# Minibinder variants against a Desulfovibrionaceae HPt domain

A binder for this site on the HPt domain-containing protein from Desulfovibrionaceae faces a mixed surface. Nonpolar side chains lie among acidic and basic ones, mostly on helices, and covering the former risks stripping water from the latter.

Target sequence: MSEHSPDCIDIPRLRQRFDDDEALLAEIFEVFTKETPIRRASIEAALADGDLERLTGLAHSLKGVAATLLAEPLRQAAQTLEKAARAGDEPAVRAAVGPVLDLLERTMACLP

Starting minibinder, 86 residues: PSLKELGEKLFEVAKKIFKEVTDEYKGDFFDLFFRVLNDVEDPKDLDYLEEDVEETIEFLENLPPDIAKDYREEAIELLKEIVEAN

Predicted complex (target, then binder):
């Protein structure tokens, strides 16, 4: 079957949102790509430390980034993690981190 | 102007500032501005808005004077208006 994630980013609508400015979009994608390993490491460290306040902030920031990129699956995963961390629900946090990390990598792979 | 209209204006200014900030600031700029823009659009996140705006204004105020000079004051004014409109 298909190896790509057809719904990871709504690329046509994203181009329209950024006025078809290809240079700006390339810069936006580069920042996201450079930040992805940092976000992964930060989330993993906060989880390992049990620092739910930090996890909440990391998830909230990622949700905003994903919303701007029109990466709806990633946005939803970040929202789930944010909600779980904000509530102090450690089982829900542990369940939500994997999908966030997976979708981070998949969203990066969807960039043109 | 409505909160939605202010958010749209902020997005336009943010695109211009992003082109002018140097590489060492692009990550923080990206996180802060897009966090505020999401807060404006999602009713579930409006309780974050004031804190996120304050953090974004502080970021802009602490940039070296020559970075984002043309649009810095416009963005700060919009951010203040966004908090007041909420």
């Amino acid at each position: 079957m298909s190896e790509h994630s057809p719904d990871c980013i709504d690329i046509p609508r994203l181009r329209q949102r950024f006025d078809d400015d290809e240079a700006l979009l390339a810069e936006i994608f580069e920042v996201f790509t450079k930040e992805t390993p940092i976000r992964r490491a930060s989330i993993e460290a906060a989880l390992a430390d049990g620092d739910l306040e930090r996890l909440t902030g990391l998830a909230h920031s990622l949700k905003g980034v994903a919303a701007t990129l029109l990466a709806e699956p990633l946005r939803q995963a970040a929202q789930t993690l944010e909600k779980a961390a904000r509530a102090g629900d450690e089982p829900a946090v542990r369940a939500a981190v994997g999908p966030v990390l997976d979708l981070l990598e998949r969203t990066m792979a969807c960039l043109p | 102007p409505s909160l939605k209209e202010l958010g749209e204006k902020l997005f336009e200014v943010a695109k211009k500032i992003f082109k002018e900030v140097t590489d060492e600031y692009k990550g923080d700029f990206f996180d802060l501005f897009f966090r505020v823009l999401n807060d404006v659009e999602d009713p579930k996140d409006l309780d974050y808005l004031e804190e996120d705006v304050e953090e974004t204004i502080e970021f802009l105020e602490n940039l070296p004077p020559d970075i984002a000079k043309d649009y810095r004051e416009e963005a700060i004014e919009l951010l203040k208006e966004i908090v007041e409109a909420n």

None of these binders has been made or assayed; structures and binding effects alike are predictions. Each variant in the series is ranked against the running best, initially the starting design. All swaps are in the binder.

## 1. p.Phe11Glu

Consider p.Phe11Glu. Relative to the running best, predicted affinity is lowered. Phe11, on binder helix 1, rests against target Arg17 and Phe18. Glutamate forms a salt bridge with Arg17 but gives up that packing, and the binder also loses contacts with target Ile28 and Ala67. The charge pair apparently cannot replace the ring.

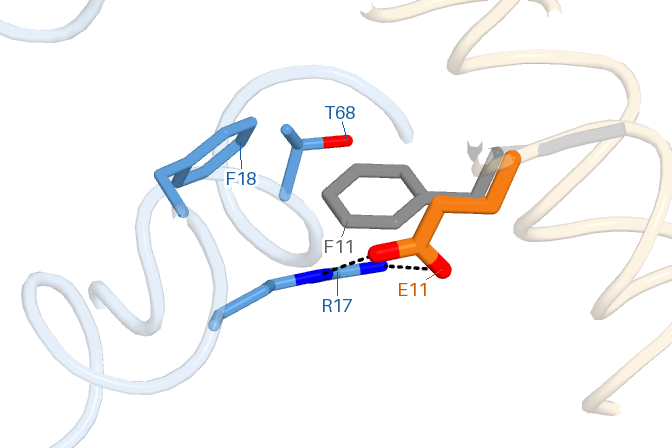
The p.Phe11Glu swap, with the old side chain gray, the new one orange, and target Arg17, Phe18 and Thr68 blue. Here and below, any dashes link polar atoms that lie close in one sampled model; a bond that most other predictions lack is treated as absent in the text.

## 2. p.Phe18Tyr

Computed against the running best, p.Phe18Tyr is negative for binding. Binder Phe18, on helix 1, touches target Leu24, Glu27, Ile28 and Val31. Tyrosine adds a hydrogen bond to the Glu27 backbone and loses Val31. The bond may not repay the cost of taking a hydroxyl out of water.

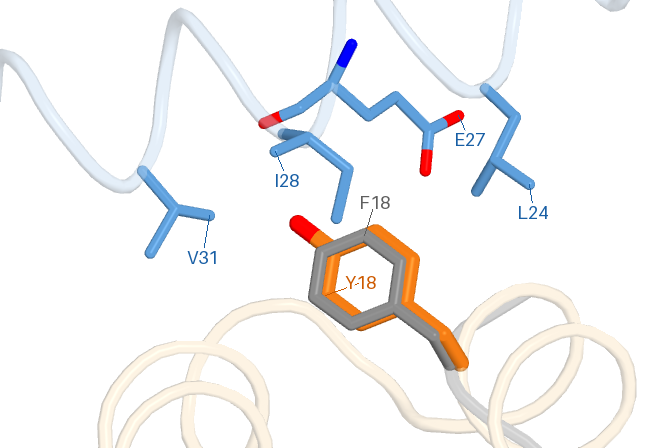
The p.Phe18Tyr swap beside target Leu24, Glu27, Ile28 and Val31.

## 3. p.Arg35Lys

All told, the p.Arg35Lys variant is predicted to bind more strongly, and it becomes the running best. Both side chains at this helix 2 position lie against target His60 and Ser61, while binder Phe30 gains contact with target Phe32. Lysine's smaller tip may let the helix settle more closely.

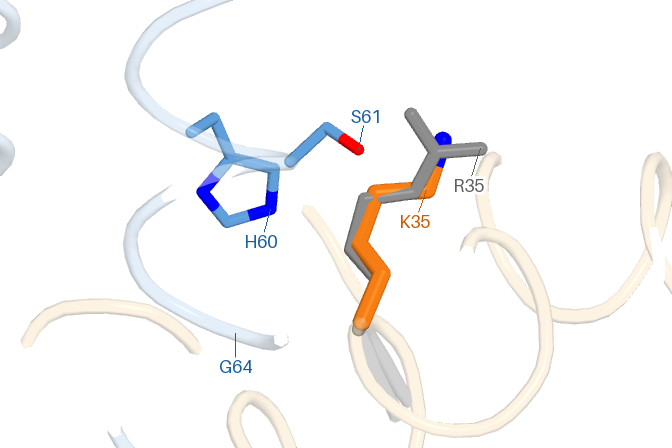
The p.Arg35Lys swap beside target His60, Ser61 and Gly64.

## 4. p.Lys35Tyr

Consider p.Lys35Tyr. Modelled affinity falls far below that of the running best. Tyrosine hydrogen-bonds to target Ser61 but loses lysine's contact with His60. Binder Lys26 and Phe34 also part from target Val31 and Ile28, respectively, suggesting that a rigid ring here disturbs the seating of helix 2.

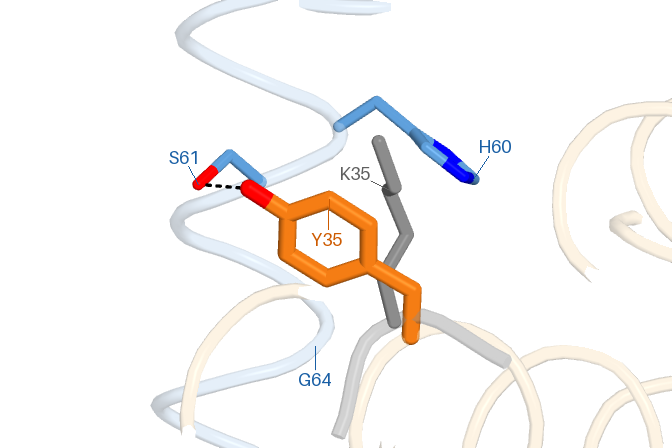
The p.Lys35Tyr swap with target His60, Ser61 and Gly64.

## 5. p.Phe11Ile

Computed against the running best, p.Phe11Ile is strongly negative for binding. Where phenylalanine meets target Arg17 and Phe18, isoleucine makes no lasting contact, probably because it is too short. Binder Phe34 also leaves target Ile28, and binder Asp47 loses its salt bridge to target Arg86.

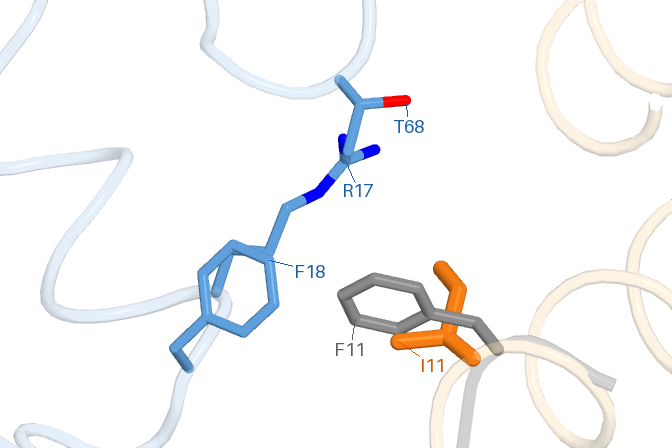
The p.Phe11Ile swap with target Arg17, Phe18 and Thr68.

## 6. p.Lys35Gly

All told, the p.Lys35Gly variant is expected to bind more weakly than the running best. Removing the side chain ends its packing with target His60 and Ser61, and binder Phe30 loses target Phe32. Glycine's flexibility may also destabilize helix 2.

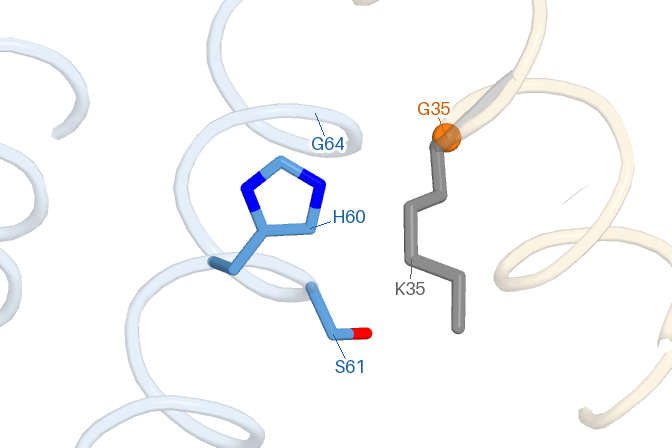
The p.Lys35Gly swap near target His60, Ser61 and Gly64.

## 7. p.Phe18Ile

Consider p.Phe18Ile. Predicted affinity is about level with the running best, and the swap is not kept. Of the ring's four target partners, isoleucine retains only Ile28, and binder Asp23 comes near the similarly charged target Glu27. The contacts do not explain why this costs so little.

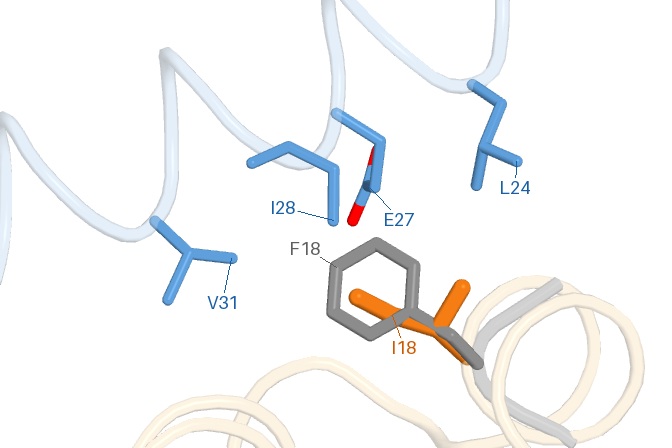
The p.Phe18Ile swap with target Leu24, Glu27, Ile28 and Val31.

## 8. p.Asp52Tyr

For p.Asp52Tyr versus the running best, the computed outcome is a large loss of binding. Asp52, on binder helix 3, hydrogen-bonds to target His60, whereas tyrosine only leans on it. Binder Asp45 and Tyr48 both lose His60, and although Tyr48 gains a hydrogen bond to target Arg86, binder Asp47 loses its salt bridge there. The bulky ring seems to displace its neighbours.

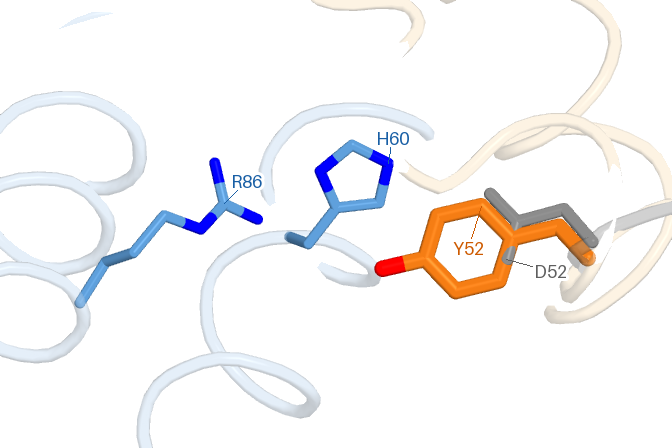
The p.Asp52Tyr swap beside target His60 and Arg86.

## 9. p.Phe29Val

All told, the p.Phe29Val variant is modelled to bind more strongly and is carried forward. Neither side chain at this helix 2 position consistently touches the target, and the only contact change is that binder Lys26 leaves target Val31. The contacts do not account for the gain, which might arise from packing within the binder.

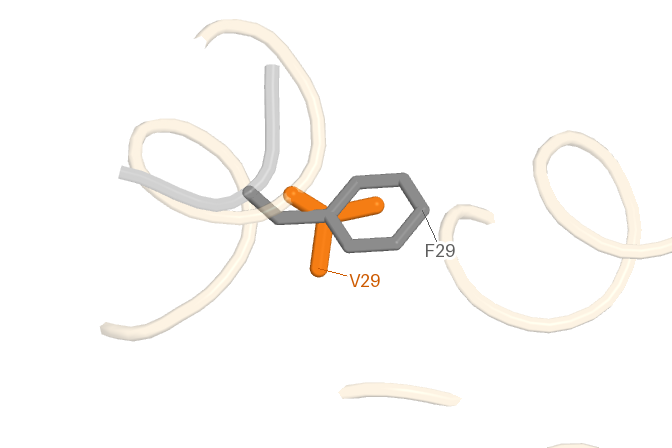
The p.Phe29Val swap, with no target residue near enough to draw.

## 10. p.Phe18Leu

Consider p.Phe18Leu. Relative to the running best, expected affinity is lowered. Leucine keeps target Leu24 and Ile28 but loses Glu27 and Val31. Binder Phe34 trades target Ile28 for target Phe18, while binder Asp23 nears target Glu27 and binder Lys26 packs against it. Lost contact alone is an incomplete explanation, since isoleucine touches less at no evident cost.

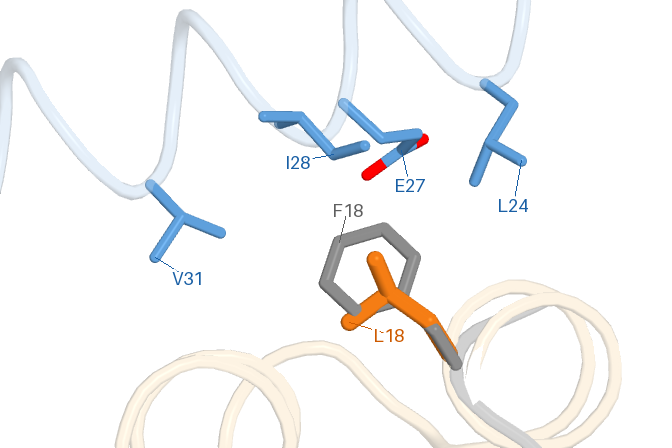
The p.Phe18Leu swap near target Leu24, Glu27, Ile28 and Val31.

## 11. p.Lys4Glu

Computed against the running best, p.Lys4Glu is essentially flat for binding and is not adopted. Neither residue at this helix 1 position engages the target, which probably explains why reversing the charge matters little.

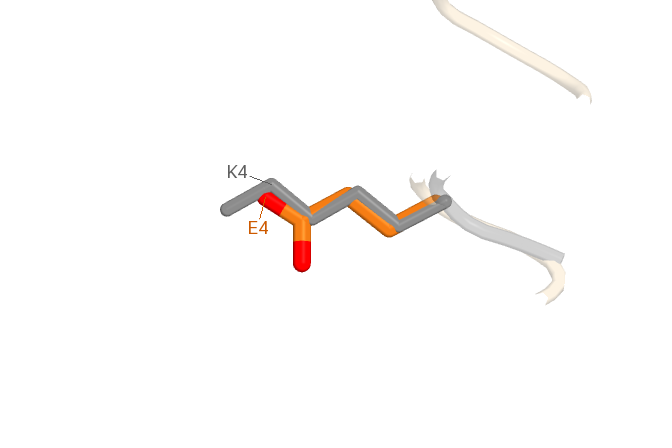
The p.Lys4Glu swap, with no target residue within drawing range.

## 12. p.Lys26Trp

All told, the p.Lys26Trp variant is predicted to bind more weakly than the running best. Lys26, on binder helix 2, forms a salt bridge with target Glu27. Tryptophan instead lies against Glu27 and Val31. Pairing with the acid appears to be worth more than added nonpolar surface.

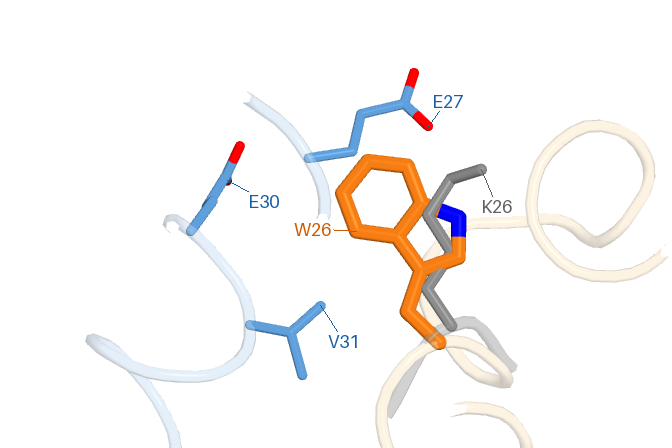
The p.Lys26Trp swap beside target Glu27, Glu30 and Val31.

## 13. p.Asp52Lys

Consider p.Asp52Lys. Modelled affinity drops below that of the running best. Lysine only grazes target His60, so aspartate's hydrogen bond is gone. Binder Tyr48 also loses its bond to target Glu82, and binder Phe30 leaves target Phe32. Together with the tyrosine result, this suggests that His60 prefers a short hydrogen-bond acceptor here.

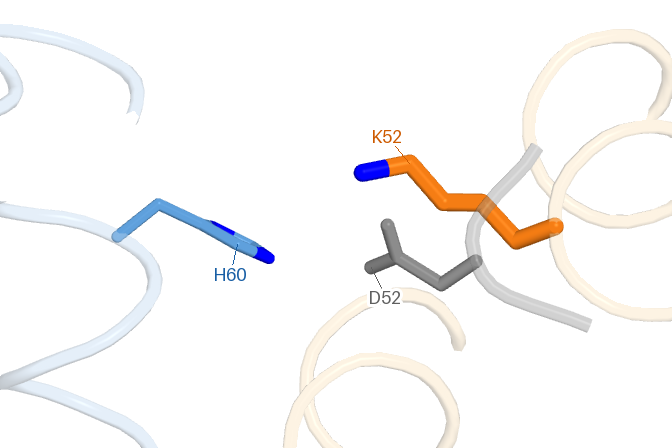
The p.Asp52Lys swap beside target His60.

## 14. p.Phe34Tyr

For p.Phe34Tyr versus the running best, the computed effect on binding is negative. Phe34, on binder helix 2, spans target Ile28 and Thr68, while tyrosine keeps only Thr68. A hydroxyl is probably ill suited to this largely nonpolar patch.

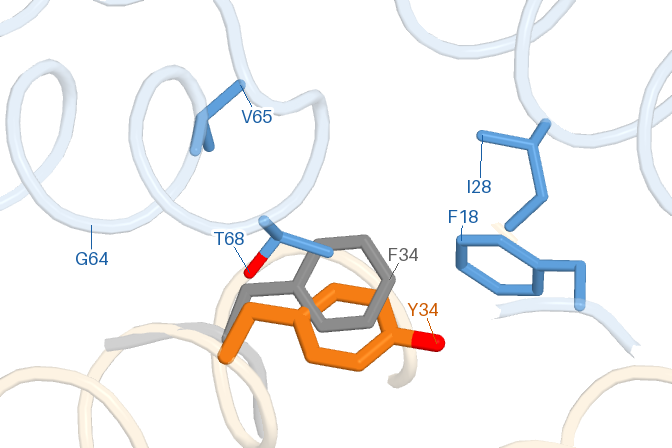
The p.Phe34Tyr swap among target Phe18, Ile28, Gly64, Val65 and Thr68.

## 15. p.Phe11Val

All told, the p.Phe11Val variant is expected to bind far more weakly than the running best. Valine loses the ring's contacts with target Arg17 and Phe18, and binder Lys15 no longer hydrogen-bonds to the Arg17 backbone. As with isoleucine, hydrophobicity without reach seems insufficient.

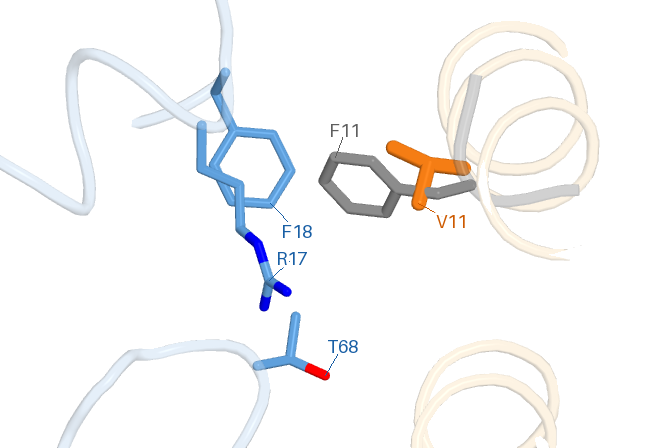
The p.Phe11Val swap near target Arg17, Phe18 and Thr68.

## 16. p.Phe30Met

Consider p.Phe30Met. Relative to the running best, predicted affinity is raised, and the swap is kept. At this helix 2 position, methionine retains target Val31 and Val65 but loses Ile28 and Phe32. Binder Lys26 gains packing with target Glu27 and Val31, and binder Asp23 approaches Glu27. Binder Lys15 loses its backbone bond to target Arg17, and binder Phe34 leaves target Ile28. A flexible chain may fit the valines better, though these mixed changes do not settle the cause.

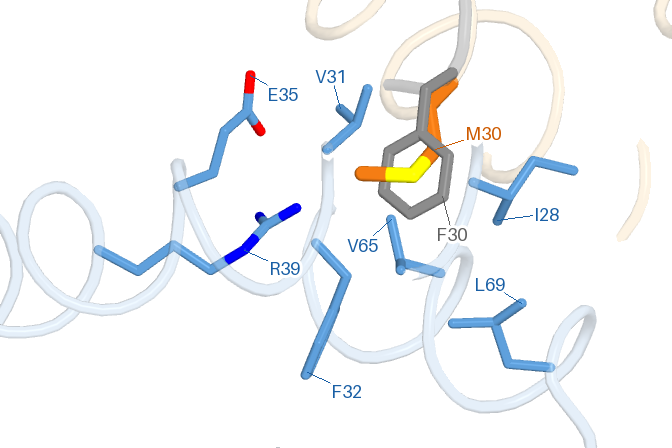
The p.Phe30Met swap among target residues including Ile28, Val31, Phe32 and Val65.

## The resulting design

The overall best carries p.Phe29Val + p.Phe30Met + p.Arg35Lys. It ranks far above the start in predicted binding, and its interface is modelled with confidence.

Final sequence: PSLKELGEKLFEVAKKIFKEVTDEYKGDVMDLFFKVLNDVEDPKDLDYLEEDVEETIEFLENLPPDIAKDYREEAIELLKEIVEAN

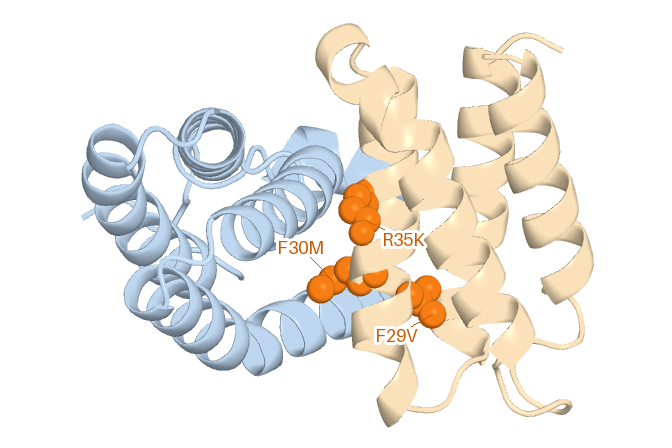
The whole final complex, with the target pale blue, the binder pale orange and side chains that differ from the start as orange spheres.

## What this target wants from a binder

The predictions favor a nonpolar centre built from helices 1 and 2. Binder Phe11 supplies a ring that reaches target Arg17 and Phe18. Binder Phe18 covers target Leu24, Ile28 and Val31, with isoleucine a tolerated alternative. Flexible Met30 suits target Val31 and Val65, and Phe34 suits target Val65 and Thr68. Away from the contacts, valine is preferred to phenylalanine at binder position 29.

Around that centre, the predictions favor binder Lys26 paired with target Glu27, binder Lys35 along target His60 and Ser61, and binder Asp52 hydrogen-bonded to that histidine. Further salt bridges ring the modelled interface, but no swap tests them directly.

On the binder, the predictions argue against short branched or acidic residues at 11, leucine at 18, an added hydroxyl at 18 or 34, tryptophan at 26, tyrosine or glycine at 35, and tyrosine or lysine at 52.